The target is a DUF4160 domain-containing protein from Cytophagales.

Target sequence: MFSSFDGIRIYIYPRDHNPPHFHVYYAEYEALIDIRTLEIIAGNLPGKQAKRVQKWAILLQDELLNEFIRLQQP

Starting antibody Fv, numbered sequentially along each chain: VH: EVQLVESGAEVVKPGASVKMSCKASGYTFTDSIMHWIKQTPGQGLEWIGAIAPEFDVTSYTQKFKVKATLTSDKSSSTAYMQLSSLTSEDSAVYFCARSEILKRGALDYWGQGTSVTVSS VL: DIVMTQSPASLTVSLGQRATISCRASKSFSDYYDNLMHWYQQRPGQPPKLLIYLVSNLYSGVPARFNGSGSGTDFTLNIHPVEEEDAATYYCQHSLFGKLTFGSGTKLEIK

Co-folded model of the target and the binder:
Amino acid sequence: MFSSFDGIRIYIYPRDHNPPHFHVYYAEYEALIDIRTLEIIAGNLPGKQAKRVQKWAILLQDELLNEFIRLQQP
Amino acid sequence: EVQLVESGAEVVKPGASVKMSCKASGYTFTDSIMHWIKQTPGQGLEWIGAIAPEFDVTSYTQKFKVKATLTSDKSSSTAYMQLSSLTSEDSAVYFCARSEILKRGALDYWGQGTSVTVSS
Amino acid sequence: DIVMTQSPASLTVSLGQRATISCRASKSFSDYYDNLMHWYQQRPGQPPKLLIYLVSNLYSGVPARFNGSGSGTDFTLNIHPVEEEDAATYYCQHSLFGKLTFGSGTKLEIK
Repeated sequence: MFSSFDGIRIYIYPRDHNPPHFHVYYAEYEALIDIRTLEIIAGNLPGKQAKRVQKWAILLQDELLNEFIRLQQP
Repeated sequence: EVQLVESGAEVVKPGASVKMSCKASGYTFTDSIMHWIKQTPGQGLEWIGAIAPEFDVTSYTQKFKVKATLTSDKSSSTAYMQLSSLTSEDSAVYFCARSEILKRGALDYWGQGTSVTVSS
Repeated sequence: DIVMTQSPASLTVSLGQRATISCRASKSFSDYYDNLMHWYQQRPGQPPKLLIYLVSNLYSGVPARFNGSGSGTDFTLNIHPVEEEDAATYYCQHSLFGKLTFGSGTKLEIK
């Protein structure tokens, strides 16, 4: 788990596909968010939680990308 | 009307610290990112860093990671920057400016600037 | 890590003529990231003002004589026709992964 806040859980997995992304879990919802654009590329989230994730991630894009790249390496 | 009002000019001695403020009004403080920019007289603009007030997440240019500390107070809609271990190279005008997430780092409103003078 | 090189450093233009200011990025990433490019005007004694965001979008209240264009590593601000009030310093600025980098600035003078 990379982070969690307000019932939102953020995961970055090893051996995952491109483009670089992170997984978001909130209640019954699951979404994949592109690290570069911060847009949902798969799944869905309620609009409020999607906006909160974007606000959280906007200053952490470097950190998120570095962690994604690190986890894809052997 | 969006407004960013910065604290007044500072004259300080080398080695001291200074903490300046940027009070926001006319928008929801936690919906935007607050940035800090240094301008040396007669020179260009240098990005120091930014804070996301909703989460207290910060980002800095490597050069300023030790020099600057960004904080905010959501209850007063005020962002703060503290500069430590001041030298003459820190004498500058410091602006706060906001960005909306949809405009991807465009700084649409700026404060008037806080002048800091470090003198012996 | 991106360096923004702005040219010329200063420019003198007659009223009604065209001013052209260039901004070059040291790296290119993708169309999405390259286009996080913005332009500002700063008059003496004032804070900068946003003119153009995302390469070519005029910010609210900015006159149509301002025009932004470019892609990849090369971006341009055009002012046509130039008016007396346009005397100022202009900055480009790129945003990458939540970090901002400004160009060195171009001073525009009107003769």

All structures and outcomes here are computed predictions, and no affinity has been measured.

## Mutant 1

Heavy-chain Glu54Gln + Phe55Leu + light-chain Phe97His comes out behind the starting design in the prediction. Neutral Gln54 gives up salt bridges to target Arg52 and Lys55. Leu55 keeps target Phe5 and Trp56 but also loses Arg52 and Lys55. His97 hydrogen-bonds to target Asp62 and leaves Leu65. Any of these changes could contribute.

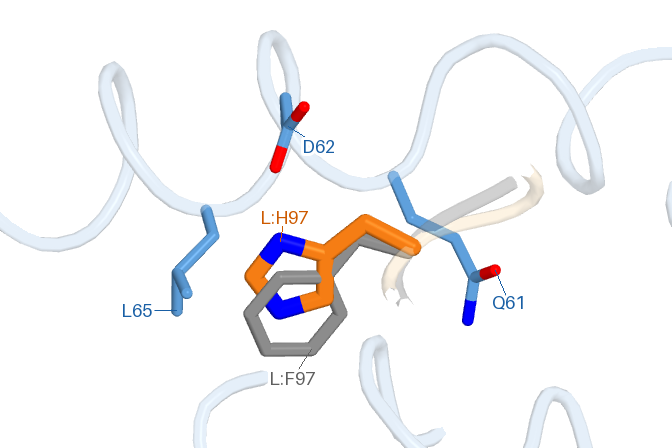
Light-chain Phe97His, with the old side chain gray, the new one orange, and target Gln61, Asp62 and Leu65 blue. In every panel, a dashed line is a polar contact in that particular model; only those that persist from model to model count as bonds in the text.

## Mutant 2

Predicted affinity for heavy-chain Ser59Ala + Arg104Lys + light-chain Gly98Lys is lower. Ala59 still rests on target Leu59, and Lys104 only grazes target Thr37. Lys98 adds packing against target Leu59 and Asp62 and a salt bridge to Glu63, so the contacts do not explain the loss.

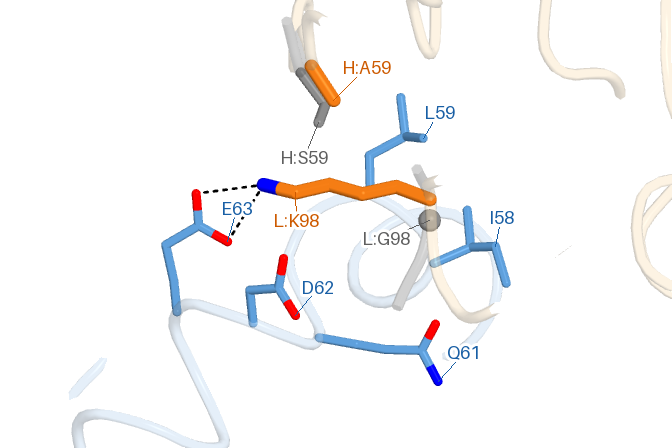
Light-chain Gly98Lys + heavy-chain Ser59Ala near target Leu59, Asp62 and Glu63.

## Mutant 3

Heavy-chain Phe55Asn gives a large predicted loss. The parent's CDR-H2 ring lies against target Phe5, Arg52, Lys55 and Trp56, whereas the mutant cannot be placed reliably. A small polar amide probably cannot replace a ring among aromatic groups and long basic side chains.

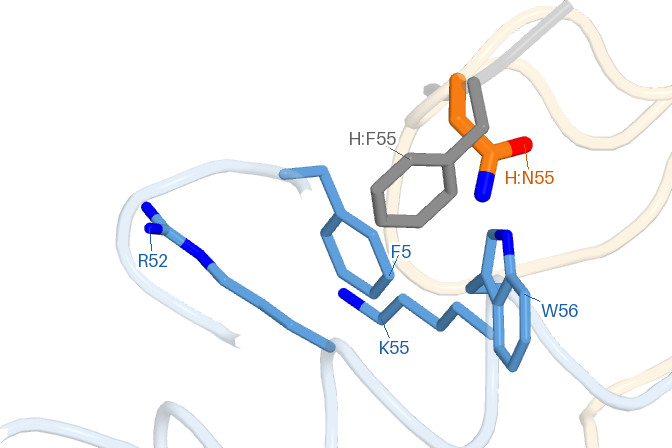
Heavy-chain Phe55Asn with target Phe5, Arg52, Lys55 and Trp56.

## Mutant 4

Heavy-chain Ile101Val comes out ahead in the prediction and becomes the parent. Isoleucine at this CDR-H3 position meets only target Lys55, while valine contacts Gln54, Lys55 and Ile58. Being one carbon smaller may let it settle more closely against the target helix.

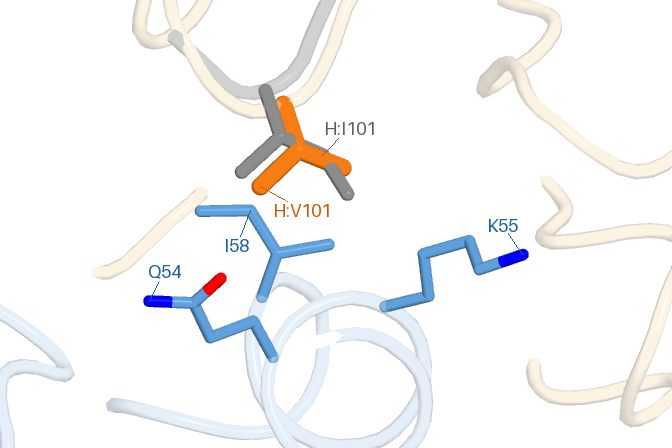
Heavy-chain Ile101Val beside target Gln54, Lys55 and Ile58.

## Mutant 5

Heavy-chain Phe55Gln + Ser59Val is computed to be strongly unfavorable. Gln55 retains target Phe5 and Trp56 but loses Arg52 and Lys55, while Val59 touches target Leu59 as serine does. The backbone hydrogen bond from light-chain Gly98 to target Gln61 also disappears. Given mutant 3, the missing ring is a likely contributor.

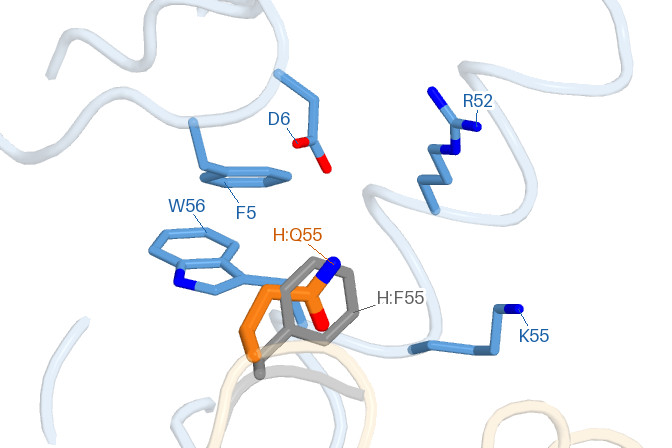
Heavy-chain Phe55Gln with target Phe5, Arg52, Lys55 and Trp56.

## Mutant 6

Heavy-chain Ile33Leu + Val101Ile + light-chain Ser30Asp is less likely to bind, by the model. Leu33 preserves packing against target Ile58 and Leu59, and Asp30 gains a salt bridge to target Arg36. Restoring Ile101 drops the contacts with target Gln54 and Ile58, plausibly undoing the gain of mutant 4.

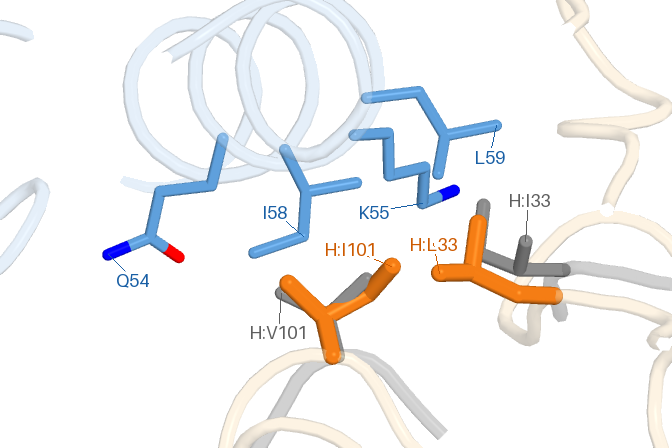
Heavy-chain Ile33Leu + Val101Ile near target Gln54, Lys55, Ile58 and Leu59.

## Mutant 7

With heavy-chain Ile51Leu + Glu54Ile + light-chain Tyr32Phe, predicted affinity is much lower. Ile54 touches target Arg52 and Lys55 but cannot pair with their charges, and neighboring heavy-chain Phe55 loses target Lys55. Phe32 keeps target Thr37 but not Arg36, and Leu51 stays marginal. The lost salt bridges are a likely cause, though not isolated.

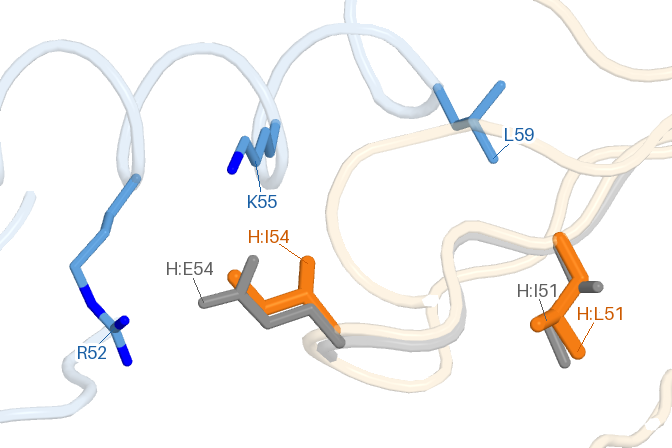
Heavy-chain Glu54Ile + Ile51Leu with target Arg52, Lys55 and Leu59.

## Mutant 8

Light-chain Asp31Glu + Tyr32Gly + Phe97Met brings a predicted gain, and all three mutations carry forward. In CDR-L3, Met97 keeps target Gln61, Asp62 and Leu65 and also reaches Arg36, perhaps because it is more flexible than a ring. CDR-L1 mostly loses contact: Gly32 gives up target Arg36 and Thr37, light-chain Tyr33 loses its hydrogen bond to the Arg36 backbone, and Glu31 only brushes that arginine. Their separate contributions are unknown.

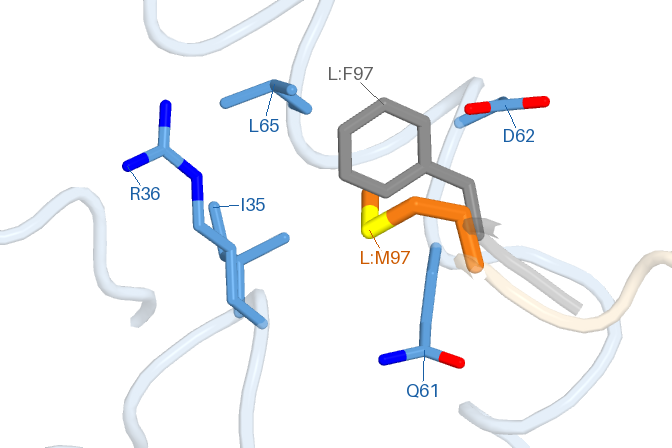
Light-chain Phe97Met among target Arg36, Gln61, Asp62 and Leu65.

## Mutant 9

Heavy-chain Asp31Arg + Ala50Val + light-chain Met97Leu falls far behind in the prediction, with no dependable model of the complex. Arg31 puts a positive charge where aspartate pairs with target Lys55, and Val50 adds bulk where alanine meets target Leu59. Repulsion, crowding or a poorer fit of branched Leu97 are all possible.

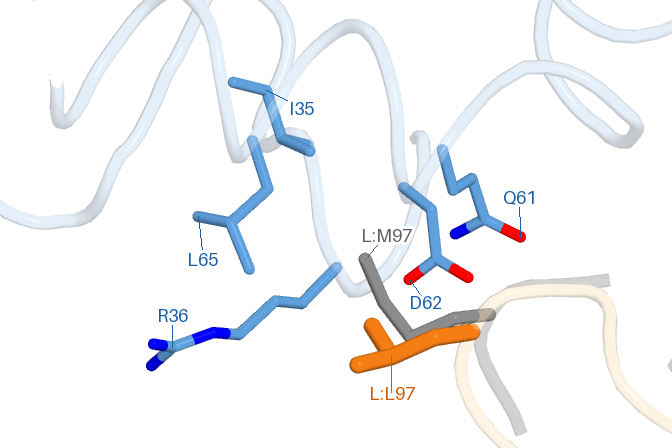
Light-chain Met97Leu, overlaid on the parent's pose, with target Arg36, Gln61, Asp62 and Leu65.

## Mutant 10

Heavy-chain Ile51Phe + Phe55Leu + Val57Ala is far less likely to bind, by the model, and its placement is uncertain. It enlarges the marginal residue 51, removes the ring at 55 and shortens the valine that meets target Leu60. Together these may spoil the hydrophobic fit of CDR-H2.

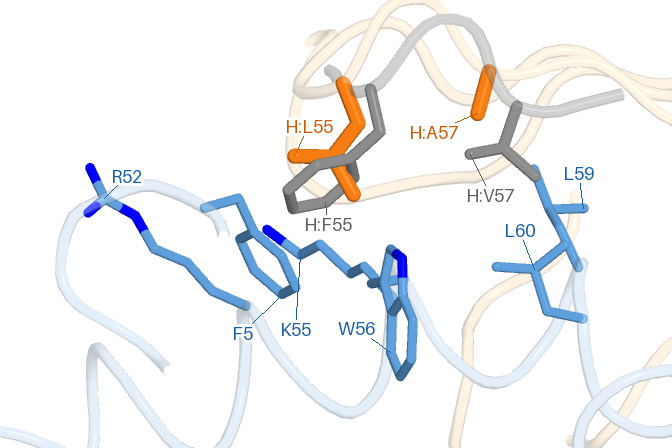
Heavy-chain Phe55Leu + Val57Ala near target Phe5, Trp56, Leu59 and Leu60.

## Mutant 11

Heavy-chain Ala52Ser + light-chain Met97Phe is computed to be unfavorable. Ser52, like alanine, only skims target Lys55 and Leu59. Phe97 contacts the same four target residues as methionine, and light-chain Tyr33 regains its hydrogen bond to the target Arg36 backbone. These contacts leave the loss unexplained.

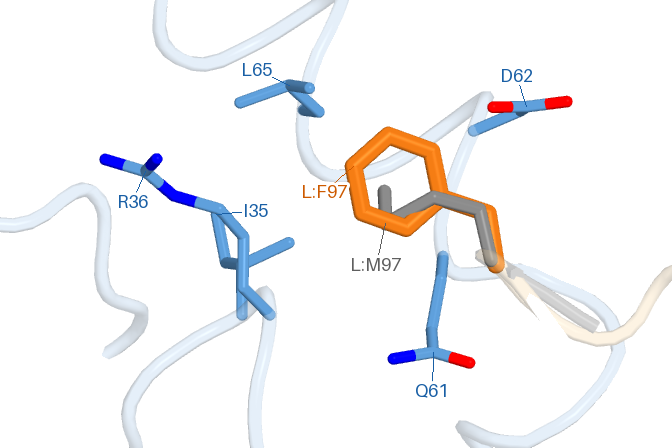
Light-chain Met97Phe with target Arg36, Gln61, Asp62 and Leu65.

## Mutant 12

Heavy-chain Phe55Tyr + light-chain Tyr33Arg leaves predicted affinity about level, and the parent stays. Tyr55 keeps target Phe5, Arg52 and Trp56, loses Lys55 and hydrogen-bonds to Asp6. Heavy-chain Glu54 now sits near that like-charged aspartate and loses its bridge to target Arg52. Arg33 gives up tyrosine's packing against target Arg36 and Thr37. Gains and losses may cancel.

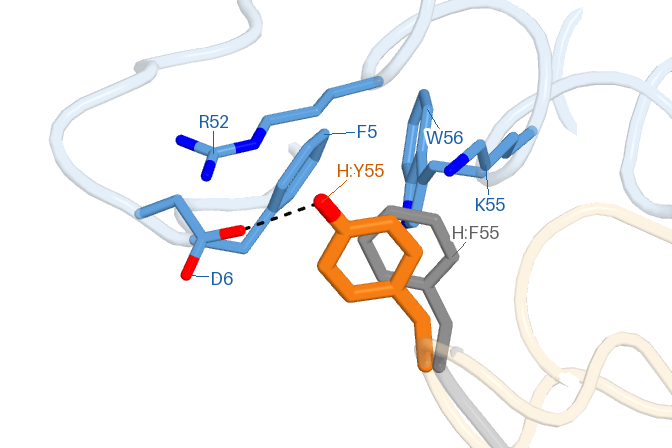
Heavy-chain Phe55Tyr with target Phe5, Asp6, Arg52, Lys55 and Trp56.

## Mutant 13

Light-chain Tyr33Trp + Gly98Pro produces a predicted loss. Trp33 contacts target Arg36 but no longer Thr37, and heavy-chain Arg104 loses its hydrogen bond to that threonine's backbone. Pro98 touches target Leu59 but forfeits glycine's backbone bond to target Gln61, possibly because proline constrains the loop and lacks an amide hydrogen.

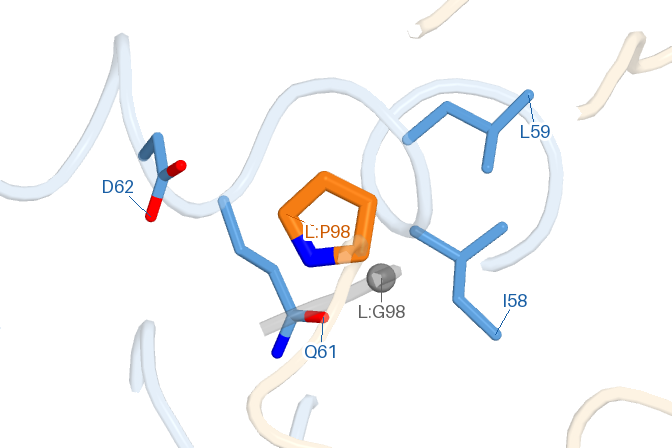
Light-chain Gly98Pro beside target Ile58, Leu59, Gln61 and Asp62.

## Mutant 14

For heavy-chain Leu102Asp + light-chain Tyr33Arg, predicted affinity is higher, making this the new parent. Arg33 keeps target Thr37 and trades packing against Arg36 for a salt bridge to Glu39. Residue 102 has no stable target contact before or after. The bridge may help, but the same arginine does not form it in mutant 12, so the gain belongs to the pair.

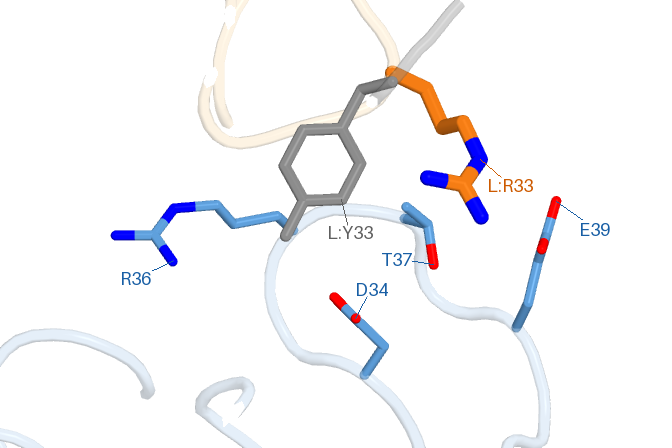
Light-chain Tyr33Arg near target Asp34, Arg36, Thr37 and Glu39.

## Mutant 15

Heavy-chain Phe55Leu + Arg104Asn + light-chain Lys99Asn comes out far behind in the prediction. Leu55 again misses target Arg52 and Lys55, the shorter Asn104 loses the hydrogen bond to the target Thr37 backbone, and Asn99 replaces a salt bridge to target Asp62 with a hydrogen bond. Three separate sites appear to suffer at once.

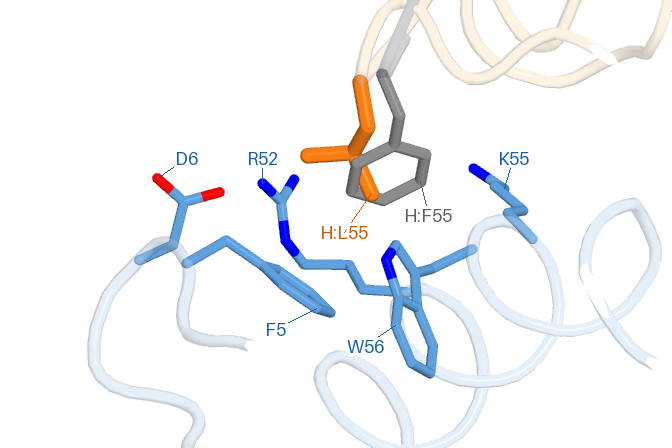
Heavy-chain Phe55Leu with target Phe5, Arg52, Lys55 and Trp56.

## Mutant 16

Light-chain Leu96Lys is computed to be roughly neutral and is not carried forward. Neither side chain makes a lasting contact with the target, which probably explains why this CDR-L3 position tolerates a charge.

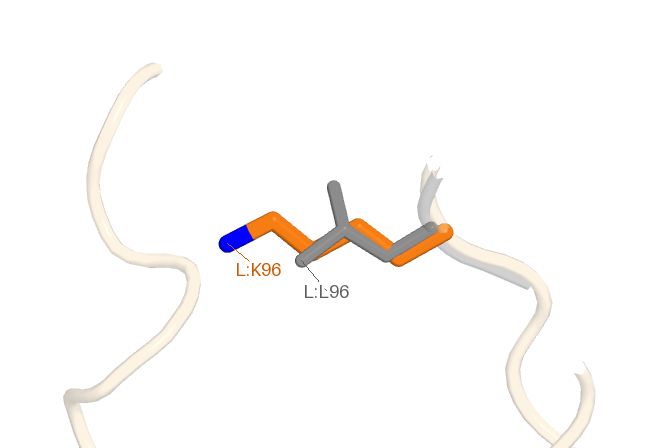
Light-chain Leu96Lys, with no target residue close enough to draw.

## Mutant 17

Heavy-chain Ile51Phe + Phe55Met + Arg104Glu lowers predicted affinity sharply. Met55 reaches target Phe5, Lys55 and Trp56 but not Arg52, Glu104 loses the bond to the target Thr37 backbone, and Phe51 remains peripheral. Hydrophobicity alone may not suffice at 55, although the charge reversal at 104 confounds that reading.

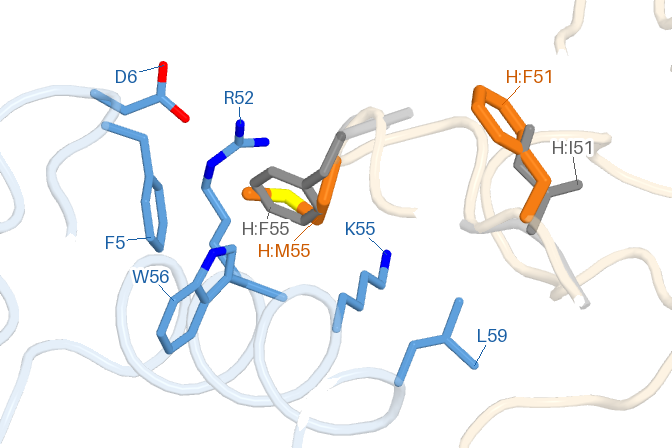
Heavy-chain Phe55Met + Ile51Phe near target Phe5, Arg52, Lys55, Trp56 and Leu59.

## Mutant 18

Heavy-chain Glu54Gln + light-chain Gly32Glu + Lys99Arg is less likely to bind, by the model. Gln54 swaps salt bridges to target Arg52 and Lys55 for a hydrogen bond to Lys55. Glu32, like glycine, makes no consistent contact, and Arg99 preserves the bridge to target Asp62. The lost charge at 54 is therefore the most plausible cause.

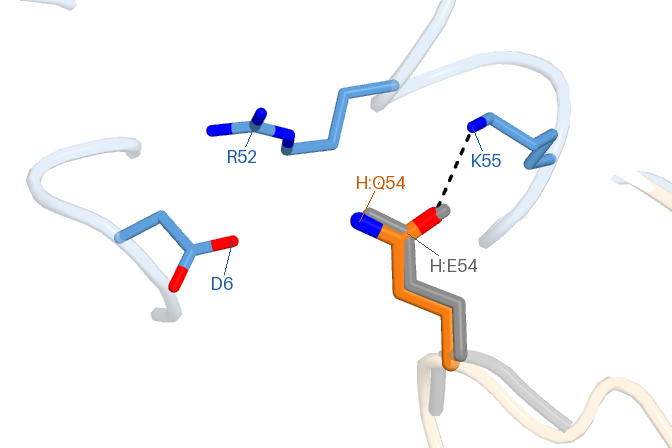
Heavy-chain Glu54Gln beside target Asp6, Arg52 and Lys55.

## What the predictions favor

Mutant 14 is the best design overall, far ahead of the start in the prediction and with a confidently modelled interface. It carries heavy-chain Ile101Val + Leu102Asp and light-chain Asp31Glu + Tyr32Gly + Tyr33Arg + Phe97Met.

Final sequence: VH: EVQLVESGAEVVKPGASVKMSCKASGYTFTDSIMHWIKQTPGQGLEWIGAIAPEFDVTSYTQKFKVKATLTSDKSSSTAYMQLSSLTSEDSAVYFCARSEVDKRGALDYWGQGTSVTVSS VL: DIVMTQSPASLTVSLGQRATISCRASKSFSEGRDNLMHWYQQRPGQPPKLLIYLVSNLYSGVPARFNGSGSGTDFTLNIHPVEEEDAATYYCQHSLMGKLTFGSGTKLEIK

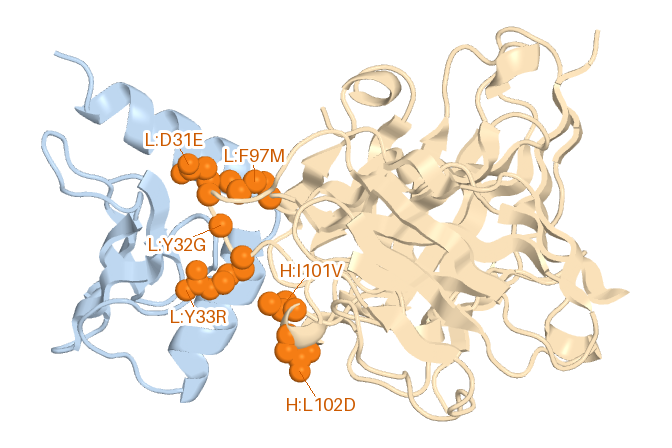
The final complex, with the target pale blue, the binder pale orange and side chains that differ from the start as orange spheres.

On the heavy chain, the predictions favor an aromatic ring at 55 against target Phe5, Arg52, Lys55 and Trp56. Phenylalanine is best supported, tyrosine appears tolerated, and every mutant without a ring there falls behind. Acidic heavy-chain Asp31 and Glu54 complement target Lys55, with Glu54 also bridging to Arg52. Valine is preferred to isoleucine at heavy-chain 101. Heavy-chain Ile33, Ala50, Val57 and Ser59 cover the target's hydrophobic Ile58, Leu59 and Leu60, while heavy-chain Arg104 bonds to the target Thr37 backbone.

On the light chain, the favored arrangement has flexible Met97 spanning target Arg36, Gln61, Asp62 and Leu65, and Gly98 bonding through its backbone to target Gln61. Basic side chains at 33 and 99 face target Glu39 and Asp62. These light-chain preferences all rest on combined mutations.

The predictions argue against removing the heavy-chain ring at 55 and, less directly, against neutralizing heavy-chain Glu54 or replacing heavy-chain Arg104 or light-chain Gly98. An added salt bridge is no assurance of a predicted gain, as mutants 2 and 6 show, so new charge pairs are best tried with the existing packing left intact.